Side-chain swaps in an antibody Fv modelled against an EthD domain-containing protein

The starting design was an antibody Fv that sat across a largely helical face of an EthD domain-containing protein from a Gammaproteobacteria bacterium. All structures and binding effects described here were computed, and none was measured.

Target sequence: MVKLTICAKRRADLTHEQFDAYWRDEHGPLVRSTTEFSRHIRAYVQCHGVGSAGAFGGGSDWDGIAELWFDDVESMQRAFAEPRYLEVIRPDELKFVDIEGCVSYVSEELKVI

Starting design: VH: EVKLHQSGAELVNPGASVKISCKAPGYNSTSYSTEWVKQRPGHGLEWIGEITNGRIILNYNEKFKDKATFTADTSSNTAYMQLSSLTSDDSAVYYCAKHAAIYWGQGTTVTVSS VL: DIELTQSPSSMYASLGERVTITCKASQDIRNALNWFQQKPGKSPKTLIYHSNKLLDGVPSRFSGSGSGQDYSLIISSLEFEDMGIYYCLQYGKRPWTFGGGTKLELK

Modelled complex:
């Protein structure tokens, strides 16, 4: 089981509120209903920001964090190579996400608590 | 593959209105954006604006804000553009596009009679 | 509004020739640029999205490059079916804007 974490920034011509609402109400349902892509995903979690914390290190101005679980790295790679991801999901991301401003990380989880 | 189907050609009188539809047959999702584009010889291509099916993103190019009105029907995955108060300058081919202009409709020719 | 200056406005090229078409934006558009082809009487067909991403089903002789304000479409070896008009489109800032087009004709 691997987790993909995506730290996302909104496009400059959107407010954070527009980004947040579109991601929750339009993009999220689109991902869920695009079964050729979503069938690879064991869980998808949208982390909607609640403001800068400053509790640990320097802050960051991400607009949201996506967490997606896959069986393994190969399953993740197959998901993002799906024609329906490339034709439907990626173009929808371009409407509200600044792709060039995003970072991602692939990890294995170890539950400590 | 996404394929977009637009309503047919229109021959209309000055001052009338026309409503163009854009549908993506075979889609099961209602969460798509639609972009609208005008093409005329000598004026190139012009972005009219965009609407998402949930209407969270709804933007008009300032040039067309008093000319075009976008609507969407989420139950049928169909977007509409109404053009009002037609003049000869509105005679053009109108395209819908989806997914940041990656997929294009076949175009709808609007001819405003003299 | 962001102005896209496309060059050349027209050109002649021979079969098998490498063709380069450029698009310059009036400000940084962060790779939010598509390339599409339009043949006479036909609707646009997108070839490249987000500066350099080739759509499935588009021949591999097409490629895109560039960043910031300067972008290029490259046809590595021109084929007969590549005739038509090529446009760039920016979606980095609303309103979206188009290049003036490049008419590509065979010698």
């Amino acid at each position: 089981m691997v987790k993909l974490t995506i730290c996302a920034k909104r496009r400059a011509d959107l407010t954070h509120e527009q980004f947040d609402a579109y991601w929750r109400d339009e993009h999220g349902p689109l991902v869920r209903s695009t079964t050729e892509f979503s069938r690879h995903i064991r869980a998808y979690v949208q982390c909607h920001g609640v403001g800068s914390a400053g509790a640990f290190g320097g802050g960051s101005d991400w607009d949201g964090i996506a967490e997606l679980w896959f069986d393994d790295v190969e399953s993740m790679q197959r998901a993002f190579a799906e024609p329906r991801y490339l034709e439907v999901i990626r173009p929808d991301e371009l409407k509200f996400v600044d792709i060039e401003g995003c970072v991602s990380y692939v990890s294995e989880e170890l539950k400590v608590i | 593959e996404v394929k977009l189907h637009q309503s047919g050609a229109e021959l209309v009188n000055p001052g009338a209105s026309v409503k163009i539809s854009c549908k993506a047959p075979g889609y099961n999702s209602t969460s798509y954006s639609t972009e609208w584009v005008k093409q005329r010889p000598g004026h190139g291509l012009e972005w009219i604006g965009e609407i998402t099916n949930g209407r969270i993103i709804l933007n008009y190019n300032e040039k067309f804000k008093d000319k075009a009105t976008f609507t969407a029907d989420t139950s049928s995955n169909t977007a509409y553009m109404q053009l009002s108060s037609l003049t000869s300058d509105d005679s053009a081919v109108y395209y819908c596009a989806k997914h940041a202009a990656i997929y294009w409709g076949q175009g709808t020719t609007v001819t405003v009679s003299s | 509004d962001i102005e896209l200056t496309q060059s050349p406005s027209s050109m002649y090229a021979s079969l098998g020739e490498r063709v380069t078409i450029t698009c310059k934006a009036s400000q940084d558009i962060r790779n939010a640029l598509n390339w599409f082809q339009q043949k006479p009487g036909k609707s646009p067909k997108t070839l490249i999205y987000h500066s350099n991403k080739l759509l499935d089903g588009v021949p591999s002789r097409f490629s895109g490059s560039g960043s910031g304000q300067d972008y290029s479409l490259i046809i590595s070896s021109l084929e007969f079916e590549d005739m038509g008009i090529y446009y760039c489109l920016q979606y980095g800032k609303r309103p979206w804007t188009f290049g003036g087009g490049t008419k590509l004709e065979l010698k």

Heavy- and light-chain residues carry the prefixes H: and L:, target residues carry none, and numbering runs sequentially along each chain. At the outset, CDR-H2 lay against A21, Y22 and E26, while CDR-H3 covered E87, V88 and P91. H:E35 and H:E50 formed salt bridges with K95. The light chain rested on L94 and reached R11, D13, D98 and E100. This design served as the first lead.

Round 1. The binder bearing H:E50->D was predicted to perform far worse than the current lead. H:E50, in CDR-H2, had paired with K95, and the variant could not be placed reliably on the target. Aspartate keeps the charge but is one methylene shorter, so its reach may have been inadequate in this particular setting. The swap was not kept.

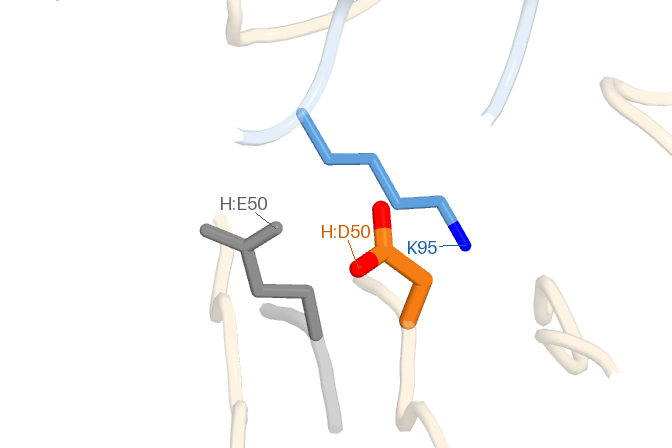
H:E50->D beside K95, with the old side chain in gray, the new one in orange and the target in blue. The close-ups each come from a single predicted structure, whose polar contacts are dashed; the text goes by what most predictions agree on, which may be fewer bonds.

Round 2. The computed outcome of H:S31->K, H:H99->W, L:N31->K and L:G92->R was a greatly destabilized complex, with no dependable pose. H:S31 had hydrogen-bonded to the E26 backbone, H:H99 had rested on V88 and P91, and L:N31 had hydrogen-bonded to E100. L:G92 had only brushed R11 and D13. Every replacement was larger, making crowding plausible, although no single swap could be blamed. All were discarded.

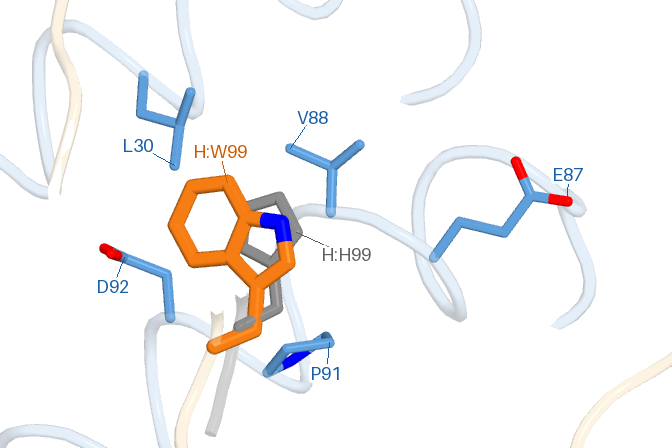
H:H99->W with L30, E87, V88, P91 and D92.

Round 3. Versus the current lead, the variant with H:Y27->N, L:R30->F, L:N31->D and L:Y91->F was predicted to bind far worse. Its placement was uncertain, and it was dropped. H:Y27 had leaned on R84, while L:Y91 had met L94 and bonded to R11 through a backbone contact. In CDR-L1, phenylalanine could not replace the salt bridge from L:R30 to D98, and aspartate put a negative charge where L:N31 had bonded to E100. Both changes probably suited that acidic patch poorly.

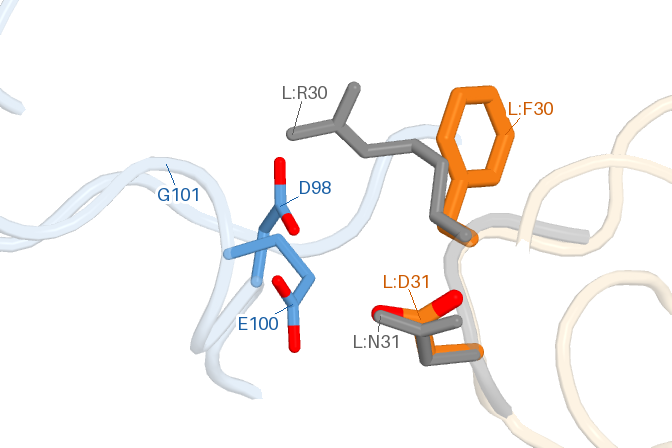
L:R30->F and L:N31->D near D98, E100 and G101, with the variant laid onto the earlier pose.

Round 4. When edited by H:Y27->D and L:Y91->M, the binder was expected to hold the target far less strongly. No trustworthy complex emerged, and the lead stood. The swaps removed aromatic side chains from against R84 and L94, respectively. Neither a short acid nor a flexible methionine offers a broad, rigid surface, which may have mattered at either site.

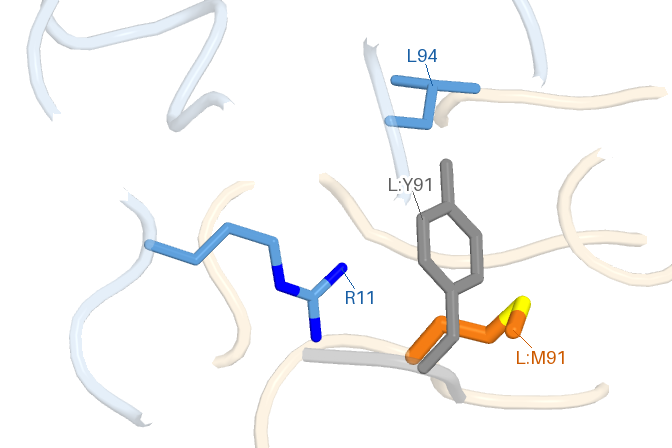
L:Y91->M near R11 and L94, with the variant superposed on the earlier pose.

Round 5. According to the model, H:Y27->F, H:R55->E, L:Y49->T and L:Y91->E together likely diminished binding severely. The pose was unresolved, and the set was rejected. H:F27 retained the ring that had met R84, but framework position L:49 lost the one that had lain against R90 and L94. The new glutamates fell where H:R55 had grazed acidic E26 and L:Y91 had touched nonpolar L94, both potentially awkward places for a negative charge.

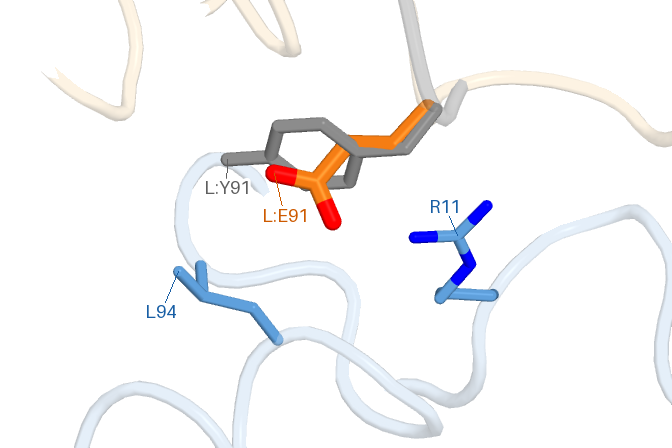
L:Y91->E near R11 and L94, with the variant overlaid on the earlier pose.

Round 6. The binder bearing H:T52->S was predicted to outperform the current lead, and replaced it. Like threonine, serine at this CDR-H2 position sat against Y22 and hydrogen-bonded to E26. These unchanged contacts did not explain the gain. Possibly, shedding a methyl group eased a tight fit while preserving the useful hydroxyl.

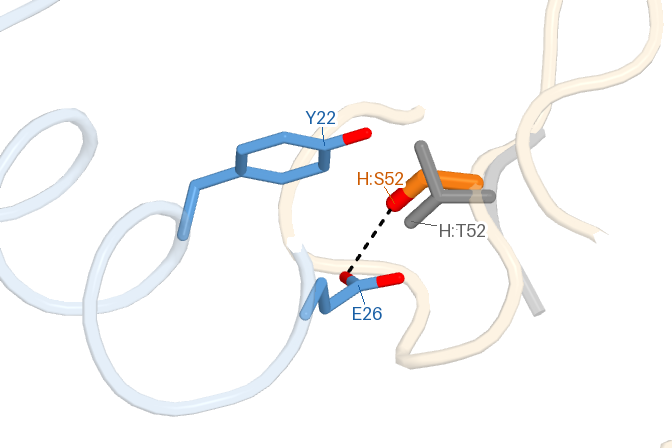
H:T52->S beside Y22 and E26.

Round 7. The modelled outcome of H:N28->M, H:I102->L, L:D56->Y and L:G92->D was a much less stable complex that lacked a reliable pose. H:N28 had made no persistent contact, H:I102 had rested on P91, and L:G92 had skimmed R11. L:D56 had lain near the similarly charged E87, so tyrosine might have relieved repulsion there. Any such benefit was hidden in the combined result, whose cause remained unclear. None was retained.

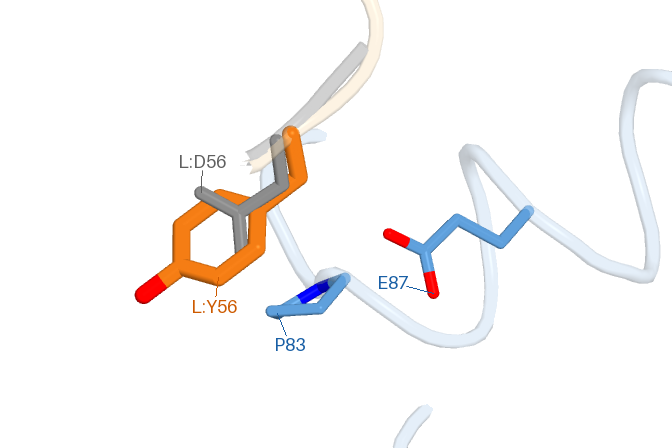
L:D56->Y near P83 and E87, with the variant placed on the earlier pose.

Round 8. Versus the current lead, the combination of H:N53->Y, H:G54->F, L:L55->V and L:G92->A was computed to bind far worse. It could not be positioned with confidence and was set aside. H:N53 and H:G54 had made backbone hydrogen bonds to E26, whereas the light-chain positions had touched little or nothing. Adjacent aromatic rings may have disturbed CDR-H2 or matched its acidic surroundings poorly, though their effect was not isolated.

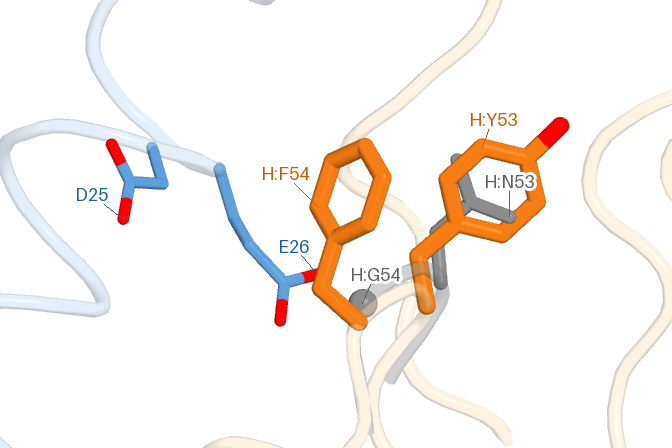
H:G54->F and H:N53->Y beside D25 and E26.

Round 9. When edited by H:G54->R, L:L55->F and L:R94->F, the binder was predicted to hold the target more strongly, and it became the lead. H:R54 kept the backbone bond to E26, lay along D25 and E26, and bonded to the D25 backbone. L:F55 just reached E87, where leucine had made no steady contact. L:F94 gave up a salt bridge to D13 and a bond to the K95 backbone, but rested against R11, where arginine had brought like charges together. Better charge matching may have helped. However, the pose also shifted, taking H:H99 and H:I102 off P91, so credit could not be divided.

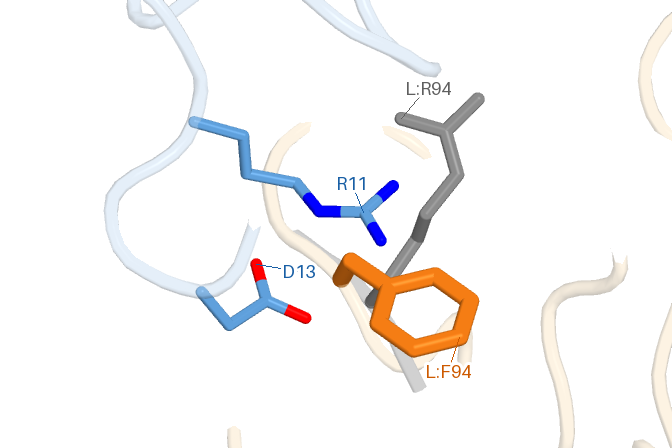
L:R94->F near R11 and D13, with the old binder laid onto the new pose.

Round 10. The model indicated that H:S52->Q, L:Y91->L and L:F94->M likely weakened binding greatly, and it gave no credible pose. Glutamine lengthened the small side chain that had bonded to E26. The other swaps took aromatic rings away from P91 and L94 (L:Y91) and from R11 (L:F94). Crowding in CDR-H2 or poorer packing by CDR-L3 could each have contributed. The lead was unchanged.

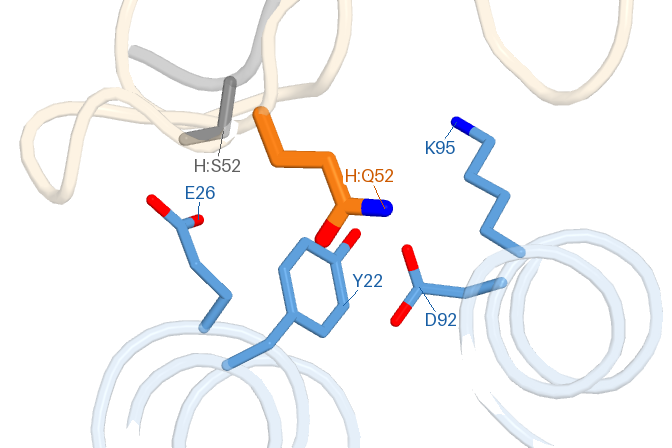
H:S52->Q among Y22, E26, D92 and K95, with the variant superposed on the earlier pose.

Round 11. The binder bearing H:E50->D and H:R54->K was predicted to outperform the current lead, and both swaps were carried forward. H:D50 kept the salt bridge to K95, though not the accompanying packing, and H:K54 reproduced the arginine's contacts with D25 and E26. Elsewhere, L:Y49 gained a hydrogen bond to the P83 backbone, H:I56 traded D25 for Q18, and H:S33 went from bonding with K95 to resting against it. H:E50->D alone had fared very poorly in round 1, so the shifted pose or the altered neighbours had presumably accommodated the shorter acid.

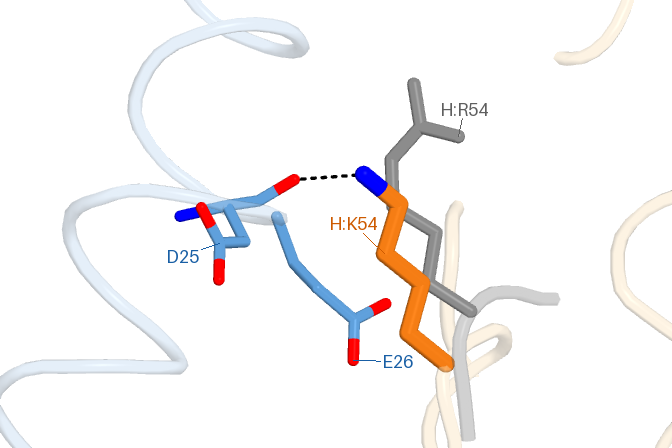
H:R54->K beside D25 and E26.

Round 12. The predicted outcome of H:T34->I, H:N53->K, L:K53->M and L:W96->Y was a more stable complex, and this variant became the lead. Position H:34 stayed out of steady contact, and H:K53 preserved the backbone bond to E26. L:M53 touched P83 as well as L86, a nonpolar patch that should suit methionine better than lysine. L:Y96 hydrogen-bonded to K95, against which tryptophan had only packed. Either light-chain change offered a reasonable explanation, but neither was tested alone.

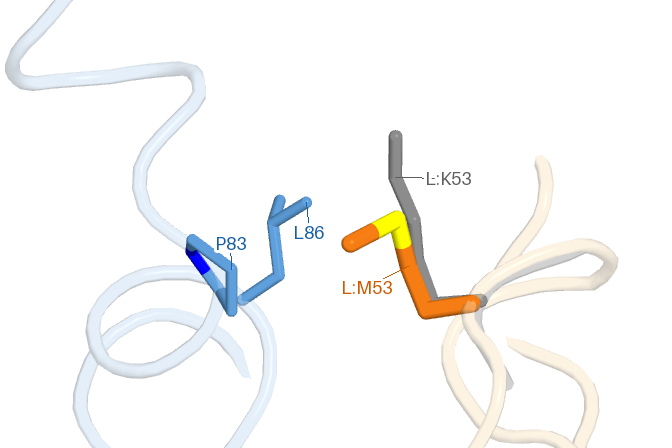
L:K53->M beside P83 and L86.

Round 13. Versus the current lead, H:A100->I was computed to bind far worse. Isoleucine at this CDR-H3 position touched P91, as alanine had, but the hydrogen bond from L:Y96 to K95 disappeared. The branched side chain probably needed more room than was available and disturbed the neighbouring contact. Alanine was retained.

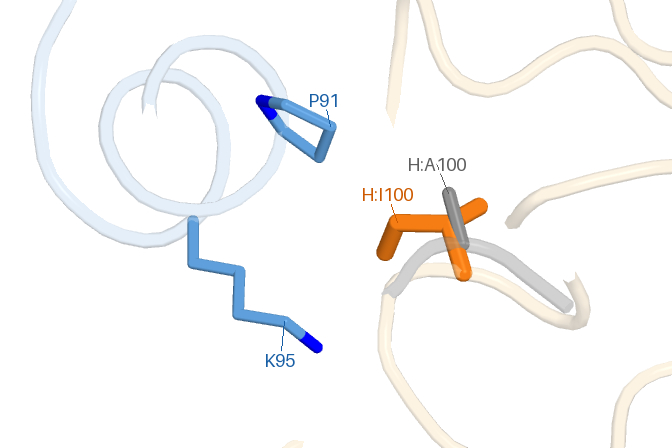
H:A100->I with P91 and K95.

Round 14. When edited by H:R55->K, L:A32->V and L:F94->Y, the binder was expected to hold the target about as strongly as before. H:K55 grazed E26 as arginine had, and L:Y94 matched phenylalanine's contacts with R11 and K95. L:V32 met L94 more fully than alanine had, without a net gain for the set. These conservative swaps appeared to be tolerated but were not adopted.

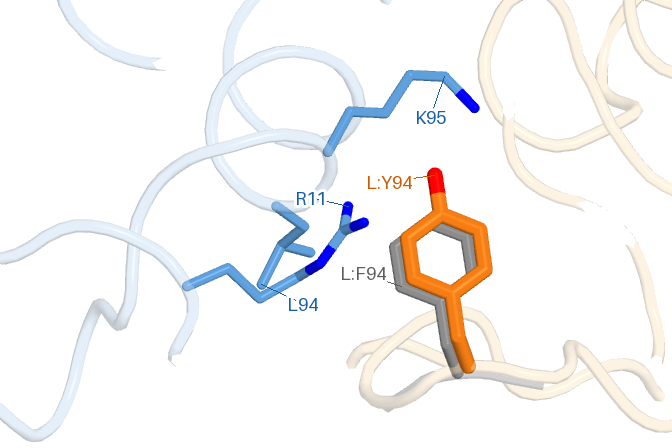
L:F94->Y with R11, L94 and K95.

Round 15. In the model, H:D50->S, H:S52->D and L:Y91->S together likely reduced binding by a wide margin. H:S50 lost the salt bridge to K95, and H:D52 replaced the hydrogen bond to E26 with a like-charge encounter. L:S91 left P91 and scarcely reached L94. The bonds from H:K53 to E26 and L:Y96 to K95 also vanished. Gains elsewhere, including a salt bridge from H:E1 to R84, evidently did not compensate, and the variant was dropped.

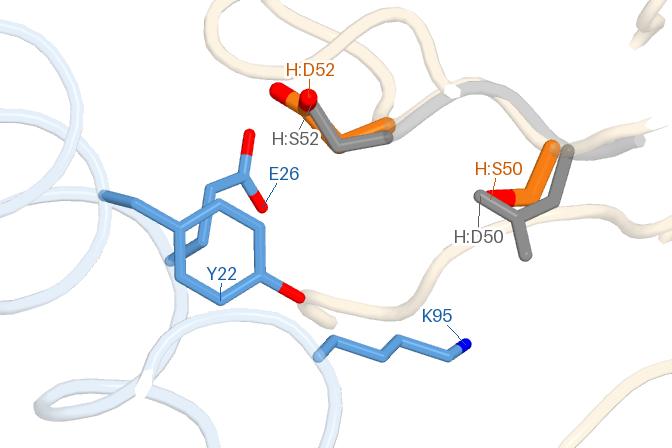
H:S52->D and H:D50->S with Y22, E26 and K95.

Round 16. The binder bearing H:S31->V, H:K53->R, H:K54->R and L:Y91->K was predicted to fall far short of the current lead. H:V31 lost serine's contact with E26, and H:R53 only brushed that residue, without the backbone bond. L:K91 made marginal contact with P91 and L94, where tyrosine had packed. H:R54 kept the lysine's contacts and had belonged to an earlier lead, making it the least likely cause. No swap was kept.

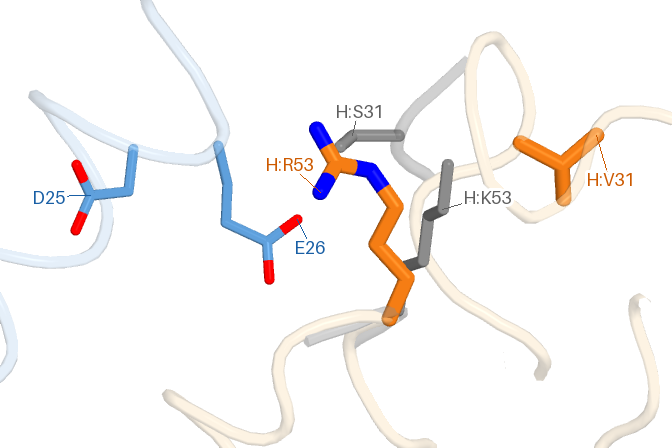
H:S31->V and H:K53->R near D25 and E26, with the old binder overlaid on the new pose.

Round 17. The computed outcome of H:S52->N, H:H99->Y, L:F55->L and L:Y96->H was a strongly destabilized complex. H:Y99 still met V88, and L:L55 still skimmed E87. H:N52 touched E26 but lost both the hydrogen bond to it and the Y22 contact, while the shorter L:H96 no longer reached K95. H:K53 also lost its bond to E26. Weaker anchoring at E26 and K95 seemed the likeliest explanation, despite H:E1 pairing with R84. The lead stood.

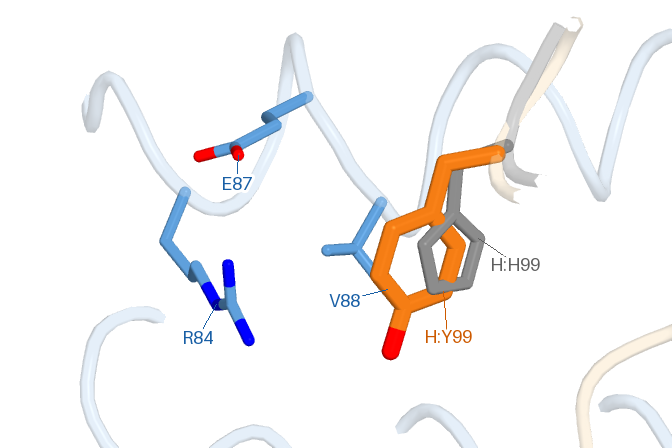
H:H99->Y with R84, E87 and V88.

Round 18. Versus the current lead, the variant with H:D50->N, H:K53->R and L:Y91->I was predicted to bind far worse. It yielded no reliable placement and was rejected. Asparagine removed the charge that had paired with K95, arginine enlarged a position whose backbone had bonded to E26, and isoleucine replaced the ring against P91 and L94. Each position had been altered in earlier unfavorable sets, so their contributions could not be separated.

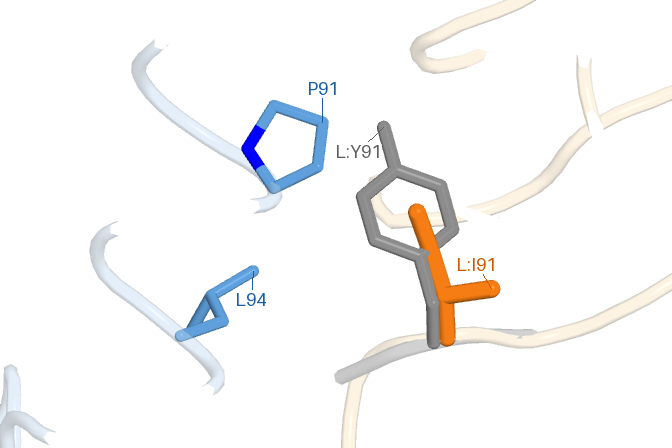
L:Y91->I near P91 and L94, with the variant laid onto the earlier pose.

The best design overall was that of round 12, which was predicted to bind far better than the start and had a confidently modelled interface. It carried H:T34->I, H:E50->D, H:T52->S, H:N53->K, H:G54->K, L:K53->M, L:L55->F, L:R94->F and L:W96->Y.

Final design: VH: EVKLHQSGAELVNPGASVKISCKAPGYNSTSYSIEWVKQRPGHGLEWIGDISKKRIILNYNEKFKDKATFTADTSSNTAYMQLSSLTSDDSAVYYCAKHAAIYWGQGTTVTVSS VL: DIELTQSPSSMYASLGERVTITCKASQDIRNALNWFQQKPGKSPKTLIYHSNMLFDGVPSRFSGSGSGQDYSLIISSLEFEDMGIYYCLQYGKFPYTFGGGTKLELK

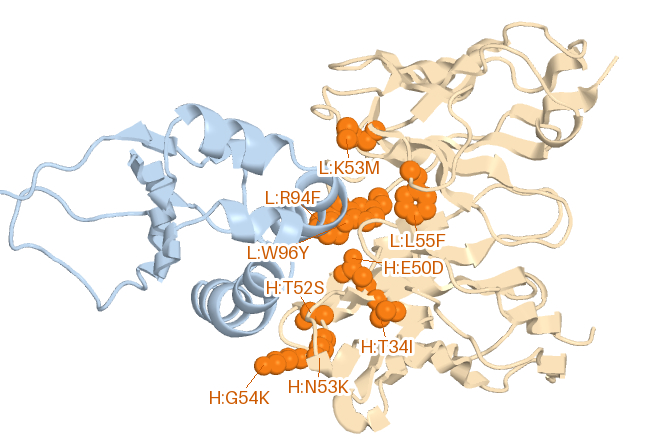
The whole final complex, with the target in pale blue, the binder in pale orange and side chains that differ from the start as orange spheres.

For this target, the predictions favored polar anchoring at K95 and E26. K95 was held by the acids H:E35 and H:D50 and by the L:Y96 hydroxyl, although the suitable acid length at H:50 depended on context. E26 was met by a small hydroxyl side chain at H:52 and by the backbone at H:53 and H:54, with a basic side chain at the latter. Around these anchors, the favored design placed isoleucines H:56 and H:57 against Y22, L:M53 against P83 and L86, and L:Y91 against P91 and L94. An aromatic ring at L:94 faced R11, while H:Y103 bonded to E87 and L:R30 paired with E100.

The predictions argued against added bulk at H:100, a conclusion drawn from a single swap. They also disfavored a larger or acidic residue at H:52, loss of the charge at H:50, and every tested replacement of L:Y91, although those changes were only ever assessed alongside others.